# Fitting a nanobody to a nucleotidyl transferase domain

A site that mixes hydrophobic side chains, charged groups and exposed backbone poses a chemical problem: a binder must cover the nonpolar patches without leaving buried polar groups unpaired. Here that site lies on a polymerase nucleotidyl transferase domain-containing protein from Rhodospirillales, and the binder is a 115-residue nanobody. All structures and effects below are predictions from a structural model, plausible but untested by experiment.

Target sequence: MHVDKVLPDELLKPLVSALAPKRVILFGSRARGDAHPDSDWDLLVILDDDAPPERLGWRARHEARKGFHRAVDIVACRESAFRARRDIAGTLPFAADSEGIVVYERE

Starting nanobody: EVQLVESGGGLVQTGDSLRLSCAASGSIFDFYAEAWFRQAPGKQRELVARVDDNGRLAYADFAKVRFTISRDTAKQTVYLQMSSLRPEDTAVYYCAVYLNNYFYWGQGTQVTVSS

Predicted complex (target, then binder):
């Protein structure tokens, strides 16, 4: 039996610390299993509805990724926004819901 | 402890069908997703199919029409039904599960499709 990590700790741990997410979803080529080593990390970060507005901002996302040297795209949204859009084709919540892998969930 | 045992592989002819099974020691209900991957000699492991904890399905392009992933929670088993098999489907097929930030996968079962 083999075990691997889905998301590198040097990405996941700072992200959780900076954004205090409810859930983190990996999507895109790495979730589909067709990524190459240089492929981007595409992450949807789901926040509590009462998260402060600045946690959705560029500074918070910058702090979350600043120690990670590979290409990463972080999009954050509140849980209610995720639920409202998860069934709408063409949106990021739809893509994450369709092909994504949950890599972190707060208890 | 998570343990996965694949079965159902073998030698078949082009055009045949085959069903792979994967028995999980943990509850399937607790996993975020279950999947099948395959790896042919000299190639990278590639996703075949995945089902998540909401029942949502993902298939690789080569599998969308010919393969079906399913699960039986009562038996703690994940299946891959393969039809219209071709020589390019020859590979070791691995069962996998996702739990937290971990990806667990088994020893694999060989599928060989002769022309």
């Amino acid at each position: 039996m083999h075990v691997d990590k889905v998301l590198p700790d040097e990405l996941l741990k700072p992200l959780v610390s900076a954004l205090a997410p409810k859930r983190v979803i990996l999507f895109g080529s790495r979730a589909r299993g067709d990524a190459h080593p240089d492929s981007d990390w595409d992450l949807l970060v789901i926040l509590d509805d009462d998260a402060p507005p600045e946690r959705l901002g560029w500074r918070a996302r910058h702090e979350a990724r600043k120690g990670f040297h590979r290409a990463v795209d972080i999009v954050a949204c509140r849980e209610s926004a995720f639920r409202a859009r998860r069934d709408i084709a063409g949106t990021l919540p739809f893509a994450a819901d369709s092909e994504g892998i949950v890599v972190y969930e707060r208890e | 402890e998570v343990q996965l045992v694949e079965s159902g592989g073998g030698l078949v002819q082009t055009g045949d069908s085959l069903r792979l099974s994967c028995a999980a020691s943990g509850s399937i209900f607790d996993f975020y997703a279950e999947a099948w991957f395959r790896q042919a000699p000299g190639k990278q492991r590639e996703l075949v199919a995945r089902v998540d904890d909401n029942g949502r399905l993902a298939y690789a392009d080569f599998a969308k029409v010919r393969f079906t992933i399913s699960r039986d929670t009562a038996k703690q088993t994940v299946y891959l039904q393969m039809s219209s098999l071709r020589p390019e489907d020859t590979a070791v097929y691995y069962c996998a599960v996702y739990l937290n930030n971990y990806f667990y996968w088994g020893q694999g079962t060989q599928v060989t499709v002769s022309s």

Numbering is sequential along each chain, not by an antibody scheme. Mutations are always in the nanobody. Each mutant is built on and compared with the reference, the best design so far.

## 1. R50A

In CDR2, R50 hydrogen-bonds to the backbone of target A31 and E99 and lies against I101. With alanine, predicted affinity is much lower, and no reliable binding pose emerges. A methyl group can neither reach that far nor donate hydrogen bonds, which probably explains the loss.

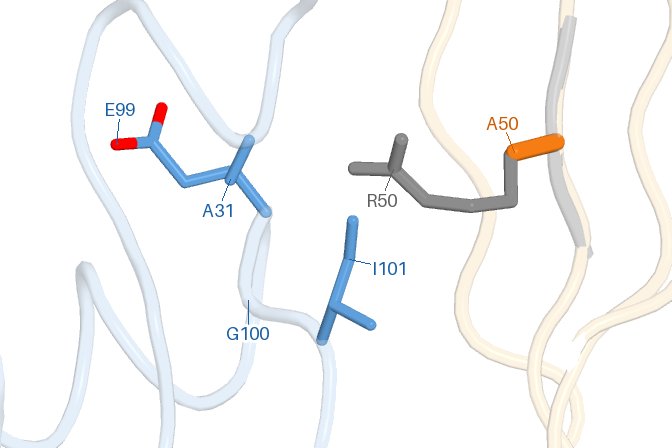
R50A overlaid on the reference pose near target A31, E99 and I101, with the old side chain gray, the new one orange and target residues blue. Only one of the repeated predictions is pictured each time, with dashes for its possible hydrogen bonds; the text counts only contacts that most of the models share.

## 2. Y98I/Y104I

In CDR3, Y98 covers target V6 and I101, while Y104 covers M1 and V3. Predicted affinity falls steeply, and the model cannot place the nanobody with confidence. Isoleucine is hydrophobic but may lack the reach of a ring at one or both positions.

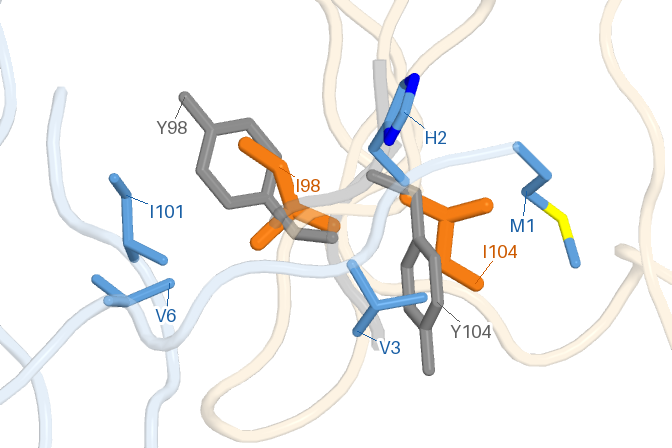
Y98I/Y104I with target M1, V3, V6 and I101.

## 3. Y32N/N101G

Y32 in CDR1 rests on target V102. N101 in CDR3 pairs backbone to backbone with target V6, hydrogen-bonds to the L7 backbone and touches L7 and L12. The mutant has far lower predicted affinity and no dependable pose. Losing the ring, the amide or both could be responsible.

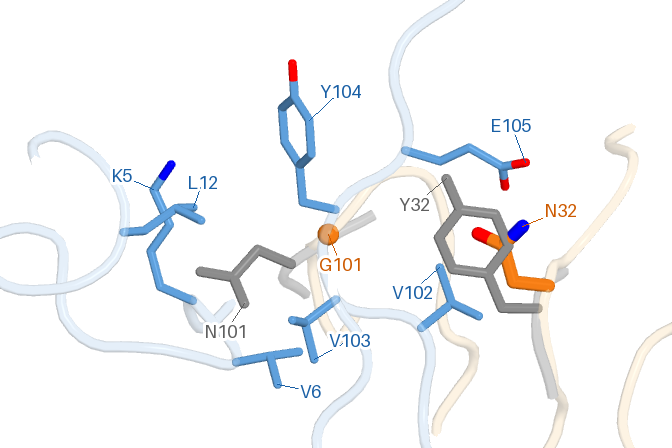
Y32N/N101G with target V6, L12 and V102.

## 4. Y32F/N101R

The same residues, facing target V102 and the V6–L7 segment, become phenylalanine and arginine. Predicted affinity is again much lower, with the pose uncertain. Since phenylalanine keeps the ring, the long, charged arginine is the likelier cause.

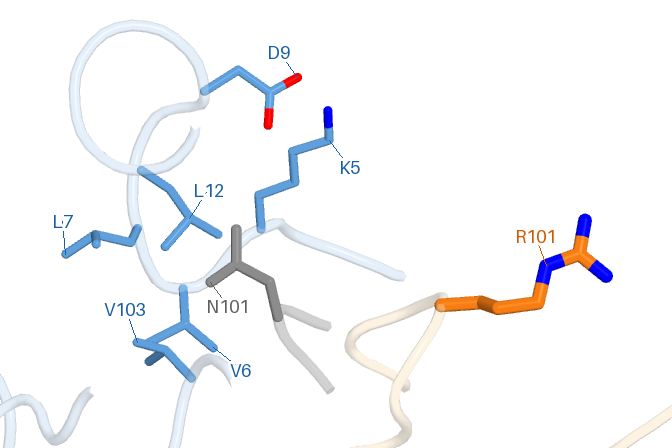
N101R overlaid on the reference pose near target V6, L7 and L12.

## 5. D52Y/F103S

D52 in CDR2 has no stable contact, while F103 in CDR3 lies on target D4 and pairs with its backbone. Predicted affinity is higher, and this mutant becomes the reference. Y52 rests on target E99 and hydrogen-bonds to the backbone of E99 and G100. S103 keeps the backbone pairing, though nanobody W105 and G106 lose hydrogen bonds to target D4 and H2, respectively. The new tyrosine contacts may outweigh those losses.

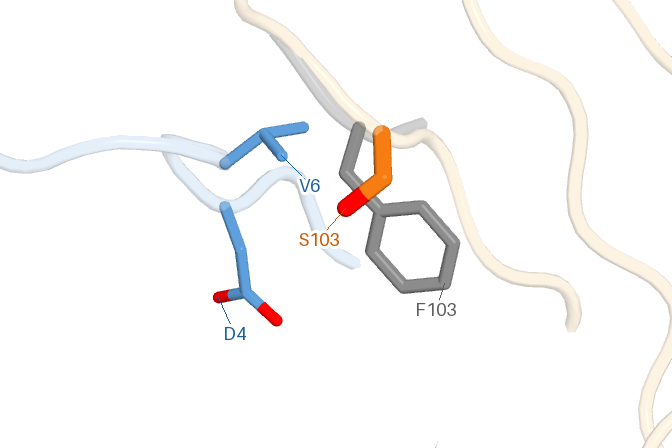
F103S beside target D4 and V6.

## 6. S103H/Y104W

S103 pairs with the backbone of target D4, and Y104 now touches only V3. Enlarging both gives lower predicted affinity. H103 adds packing on target D4 and V6, and W104 reaches M1, so the contacts do not explain the decline.

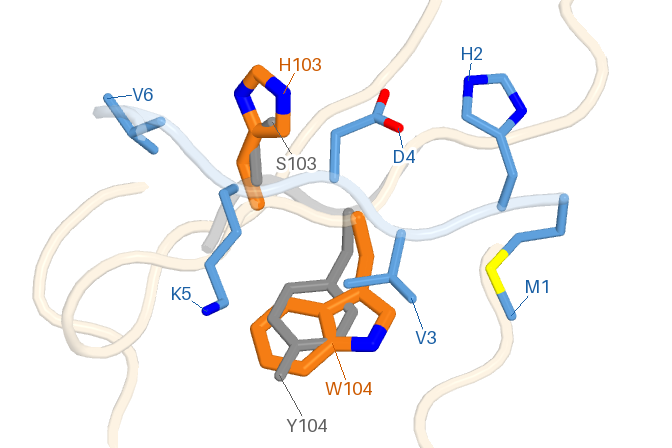
S103H/Y104W along target M1 to V6.

## 7. Y32Q/N100G

Y32 lies on target I101 and V102, while N100 in CDR3 only grazes V102 and V103. The pair raises predicted affinity and is carried forward. Q32 keeps the packing and adds a hydrogen bond to the target V102 backbone; nanobody G100 still only brushes V102. The gain could come from that bond, from glycine's conformational freedom, or both.

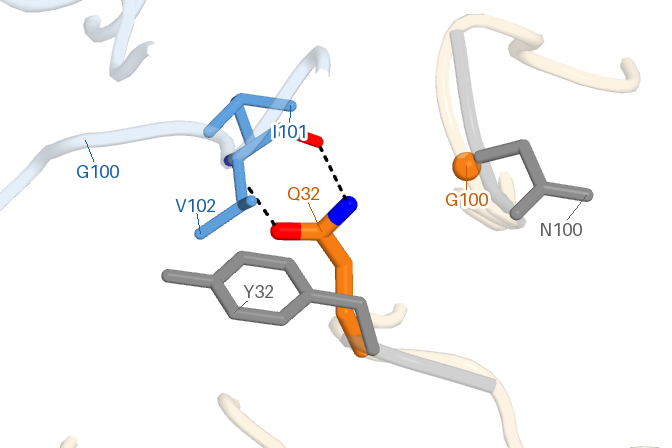
Y32Q/N100G near target I101 and V102.

## 8. N101L/Y104Q

N101 bonds to the backbone of target V6 and L7 and touches L7 and V103; nanobody Y104 covers V3. Predicted affinity drops sharply. L101 keeps the V6 pairing and packs against target V103 and Y104, but the L7 bond is gone. Q104 still touches target V3. Leucine's inability to replace the amide's hydrogen bond is a plausible cause, as is the lost ring.

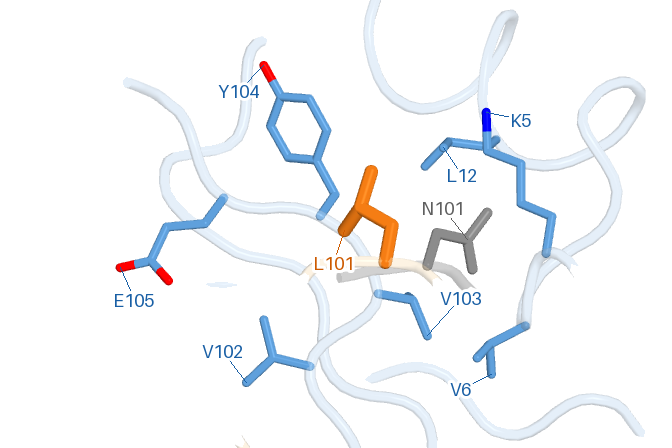
N101L among target V6, V103 and Y104.

## 9. R50Y/N101G

R50 bonds to the backbone of target A31 and touches I101, while N101 holds the V6–L7 backbone. The result is much lower predicted affinity and no trustworthy pose. Both hydrogen-bonding side chains are replaced at once, so the loss cannot be apportioned.

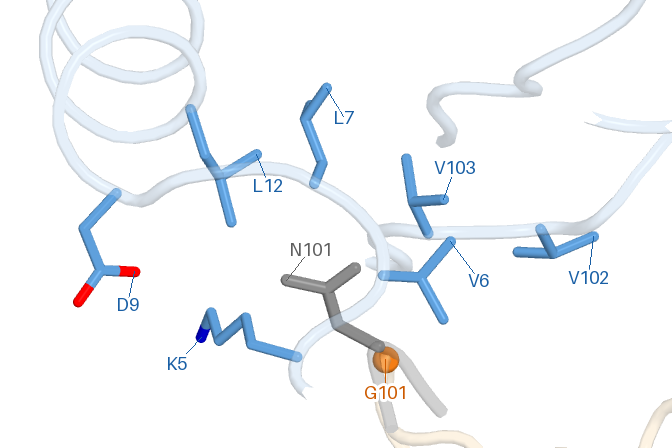
N101G near target V6, L7 and V103.

## 10. Y52F/Y98G

Y52 bonds to the backbone of target E99 and G100, and Y98 covers V6 and I101. Predicted affinity is far lower, and the model settles on no convincing complex. Removing a hydroxyl at 52 and a whole ring at 98 may cost both hydrogen bonds and hydrophobic cover.

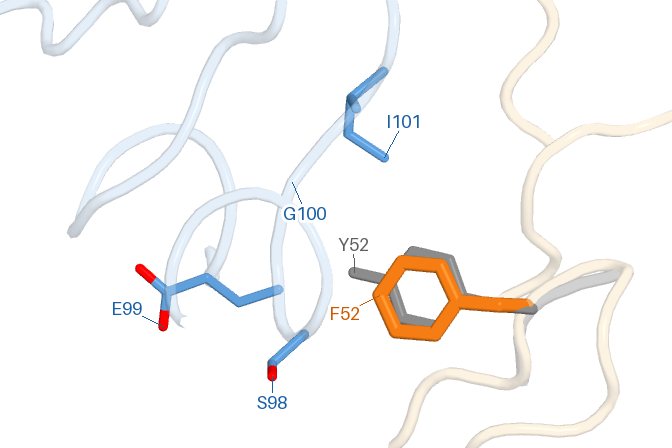
Y52F overlaid on the reference pose near target E99 and G100.

## 11. Y52D

Y52, which lies on target E99 and bonds to the backbone there, reverts to aspartate. This alone makes predicted affinity much lower. D52 finds no lasting contact, and nanobody Q32 and N101 lose their packing on target V102 and V103. Aspartate is probably too short, and its charge unsuited to an acidic neighbor. The result supports a role for Y52 in the gain of mutant 5.

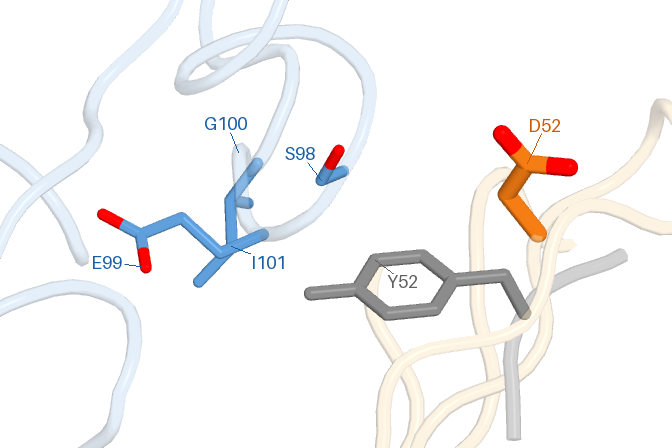
Y52D near target E99 and G100.

## 12. G100S/S103T

Nanobody G100 skims target V102, and S103 pairs with the D4 backbone. These small enlargements lower predicted affinity. Both contacts persist and nanobody W105 regains its bond to target D4, but Y98 loses contact with V6. The added atoms may shift CDR3.

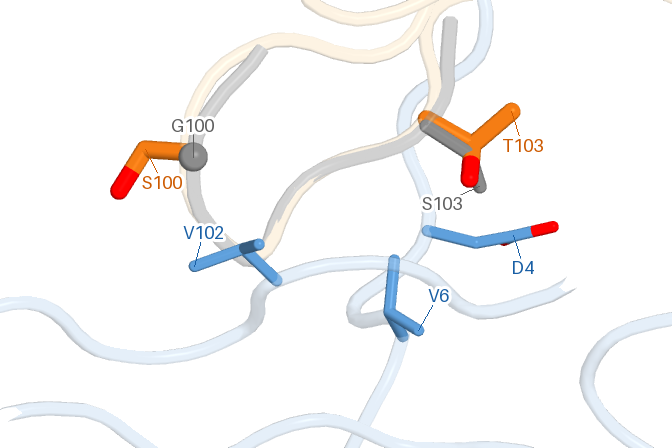
G100S/S103T with target D4, V6 and V102.

## 13. R56I/S103D

R56 in CDR2 forms a salt bridge with target D97, while S103 sits opposite D4. A large fall in predicted affinity follows, with no reliable pose. Isoleucine cannot form the bridge, and aspartate may be repelled by target D4.

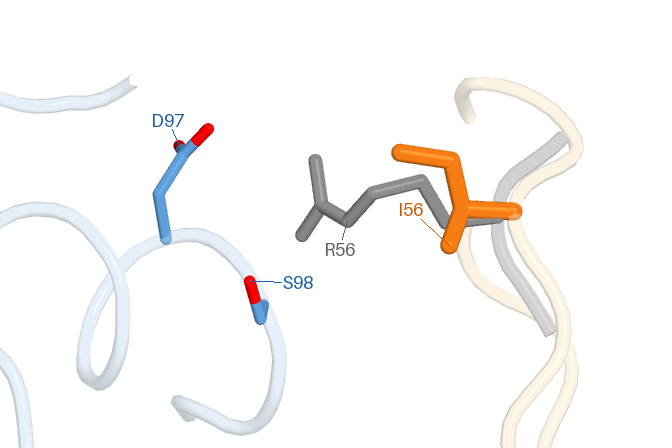
R56I overlaid on the reference pose near target D97 and S98.

## 14. Q32Y/A33F

Q32 touches target I101 and V102 and bonds to the V102 backbone; its neighbor A33 has no stable contact. Predicted affinity is much lower. F33 reaches target I101, but Y32 merely grazes E105. Nanobody R50 loses its contact with I101, and Y52 its bond to target G100. Two rings here may crowd out established contacts.

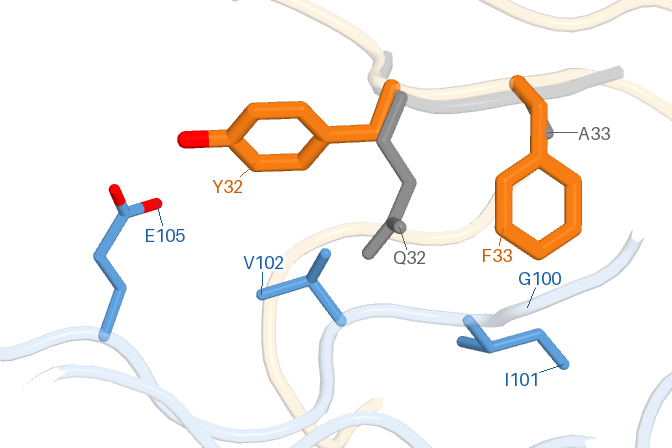
Q32Y/A33F near target I101, V102 and E105.

## 15. Y52K/Y102R

Y52 engages target E99 and G100, while Y102 in CDR3 lies across V3 and K5. Predicted affinity is essentially unchanged, and the reference stays. K52 keeps the packing on E99 and the bond to G100. R102 retains both contacts but brings positive charge near target K5. Nanobody N54 and R56 gain bonds to target D97 and S98, while R50 loses contact with I101. Gains and losses may cancel. Lysine, like tyrosine and unlike aspartate, is a long hydrogen-bond donor.

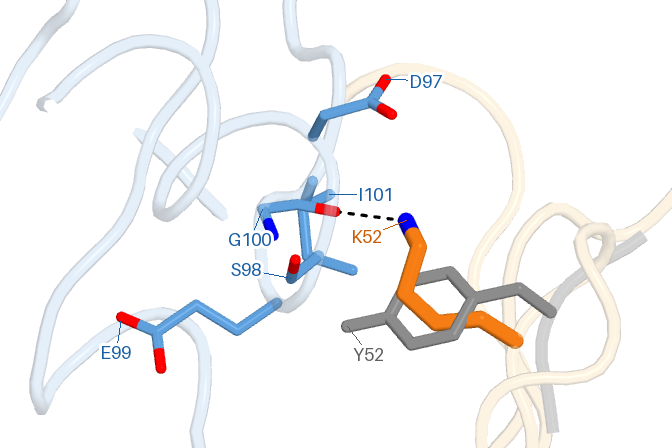
Y52K with target D97 to I101.

## 16. A58L

A58 in CDR2 makes no consistent contact with the target. With leucine, predicted affinity is higher, and the mutation is kept. L58 packs against target E99, and nanobody R56 now also touches S98. Leucine probably fills a gap beside the glutamate's nonpolar stem.

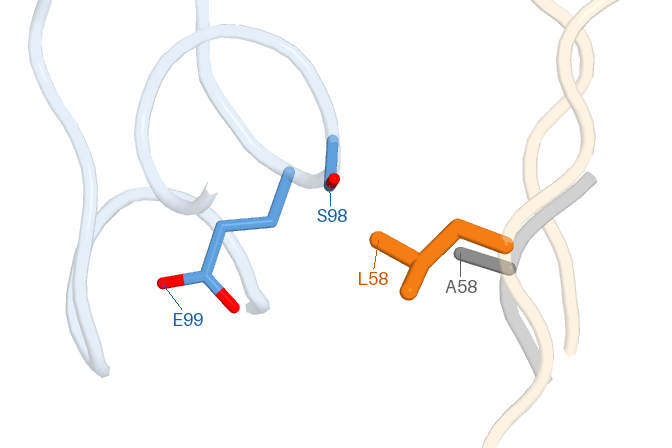
A58L beside target S98 and E99.

## 17. R56E/N101V

R56 forms its salt bridge with target D97, and N101 bonds to the V6–L7 backbone. This mutant's predicted affinity is far lower. E56 puts like charges together at D97. V101 keeps the V6 pairing and touches target K5 and V103, but loses the L7 bond. Both changes plausibly contribute.

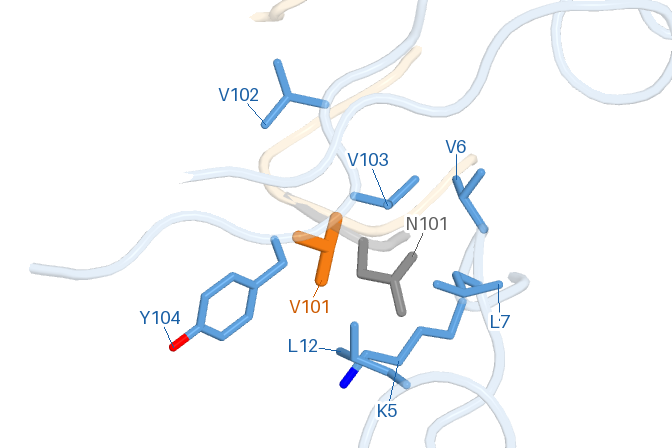
N101V among target K5, V6, L7 and V103.

## 18. R56K/L58D

R56 contacts target D97 and S98, and L58 rests on E99. Predicted affinity is lower. K56 preserves the salt bridge but not the S98 contact, while D58 hardly reaches S98 and E99. Lost packing and an acid near the target's glutamate are likely reasons.

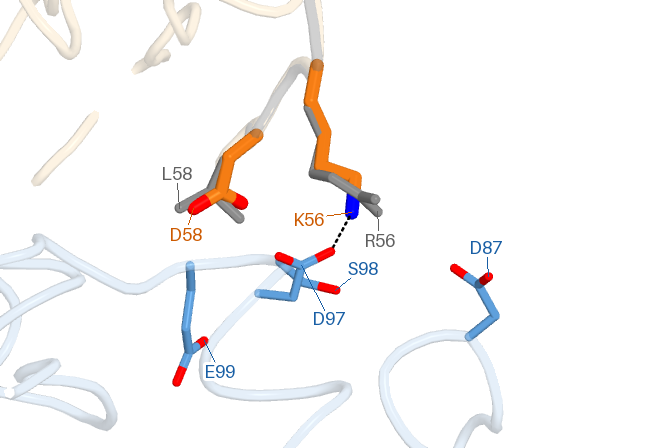
R56K/L58D near target D97, S98 and E99.

## What the target asks of a binder

The best design is mutant 16, carrying Y32Q/D52Y/A58L/N100G/F103S. Its modelled interface is confident, and its predicted affinity is much higher than the starting nanobody's.

Final nanobody: EVQLVESGGGLVQTGDSLRLSCAASGSIFDFQAEAWFRQAPGKQRELVARVYDNGRLLYADFAKVRFTISRDTAKQTVYLQMSSLRPEDTAVYYCAVYLGNYSYWGQGTQVTVSS

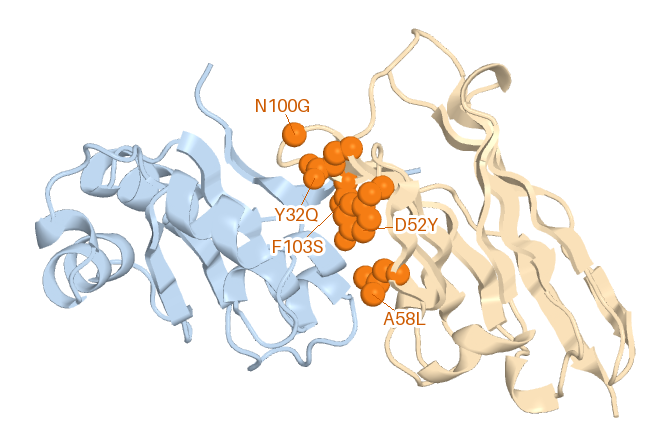
The final complex, with the target pale blue, the nanobody pale orange and mutated side chains as orange spheres.

Along the target's N-terminal strand, the predictions favor backbone pairing, from nanobody N101, S103 and W105 to target V6, D4 and H2. They favor asparagine at 101, which also bonds to target L7, tyrosines at 98 and 104 over hydrophobic residues, and small residues at 100 and 103. Glutamine at 32 suits the target V102 backbone. These preferences rest on paired mutations and are therefore tentative.

Around target D97–I101, single mutations give firmer evidence: the predictions favor arginine at 50, a long hydrogen-bond donor such as tyrosine at 52, and leucine at 58. Arginine at 56 appears best matched to target D97. They disfavor acids at 52, 56, 58 and 103, all near the target's own acids, and paired rings at 32 and 33.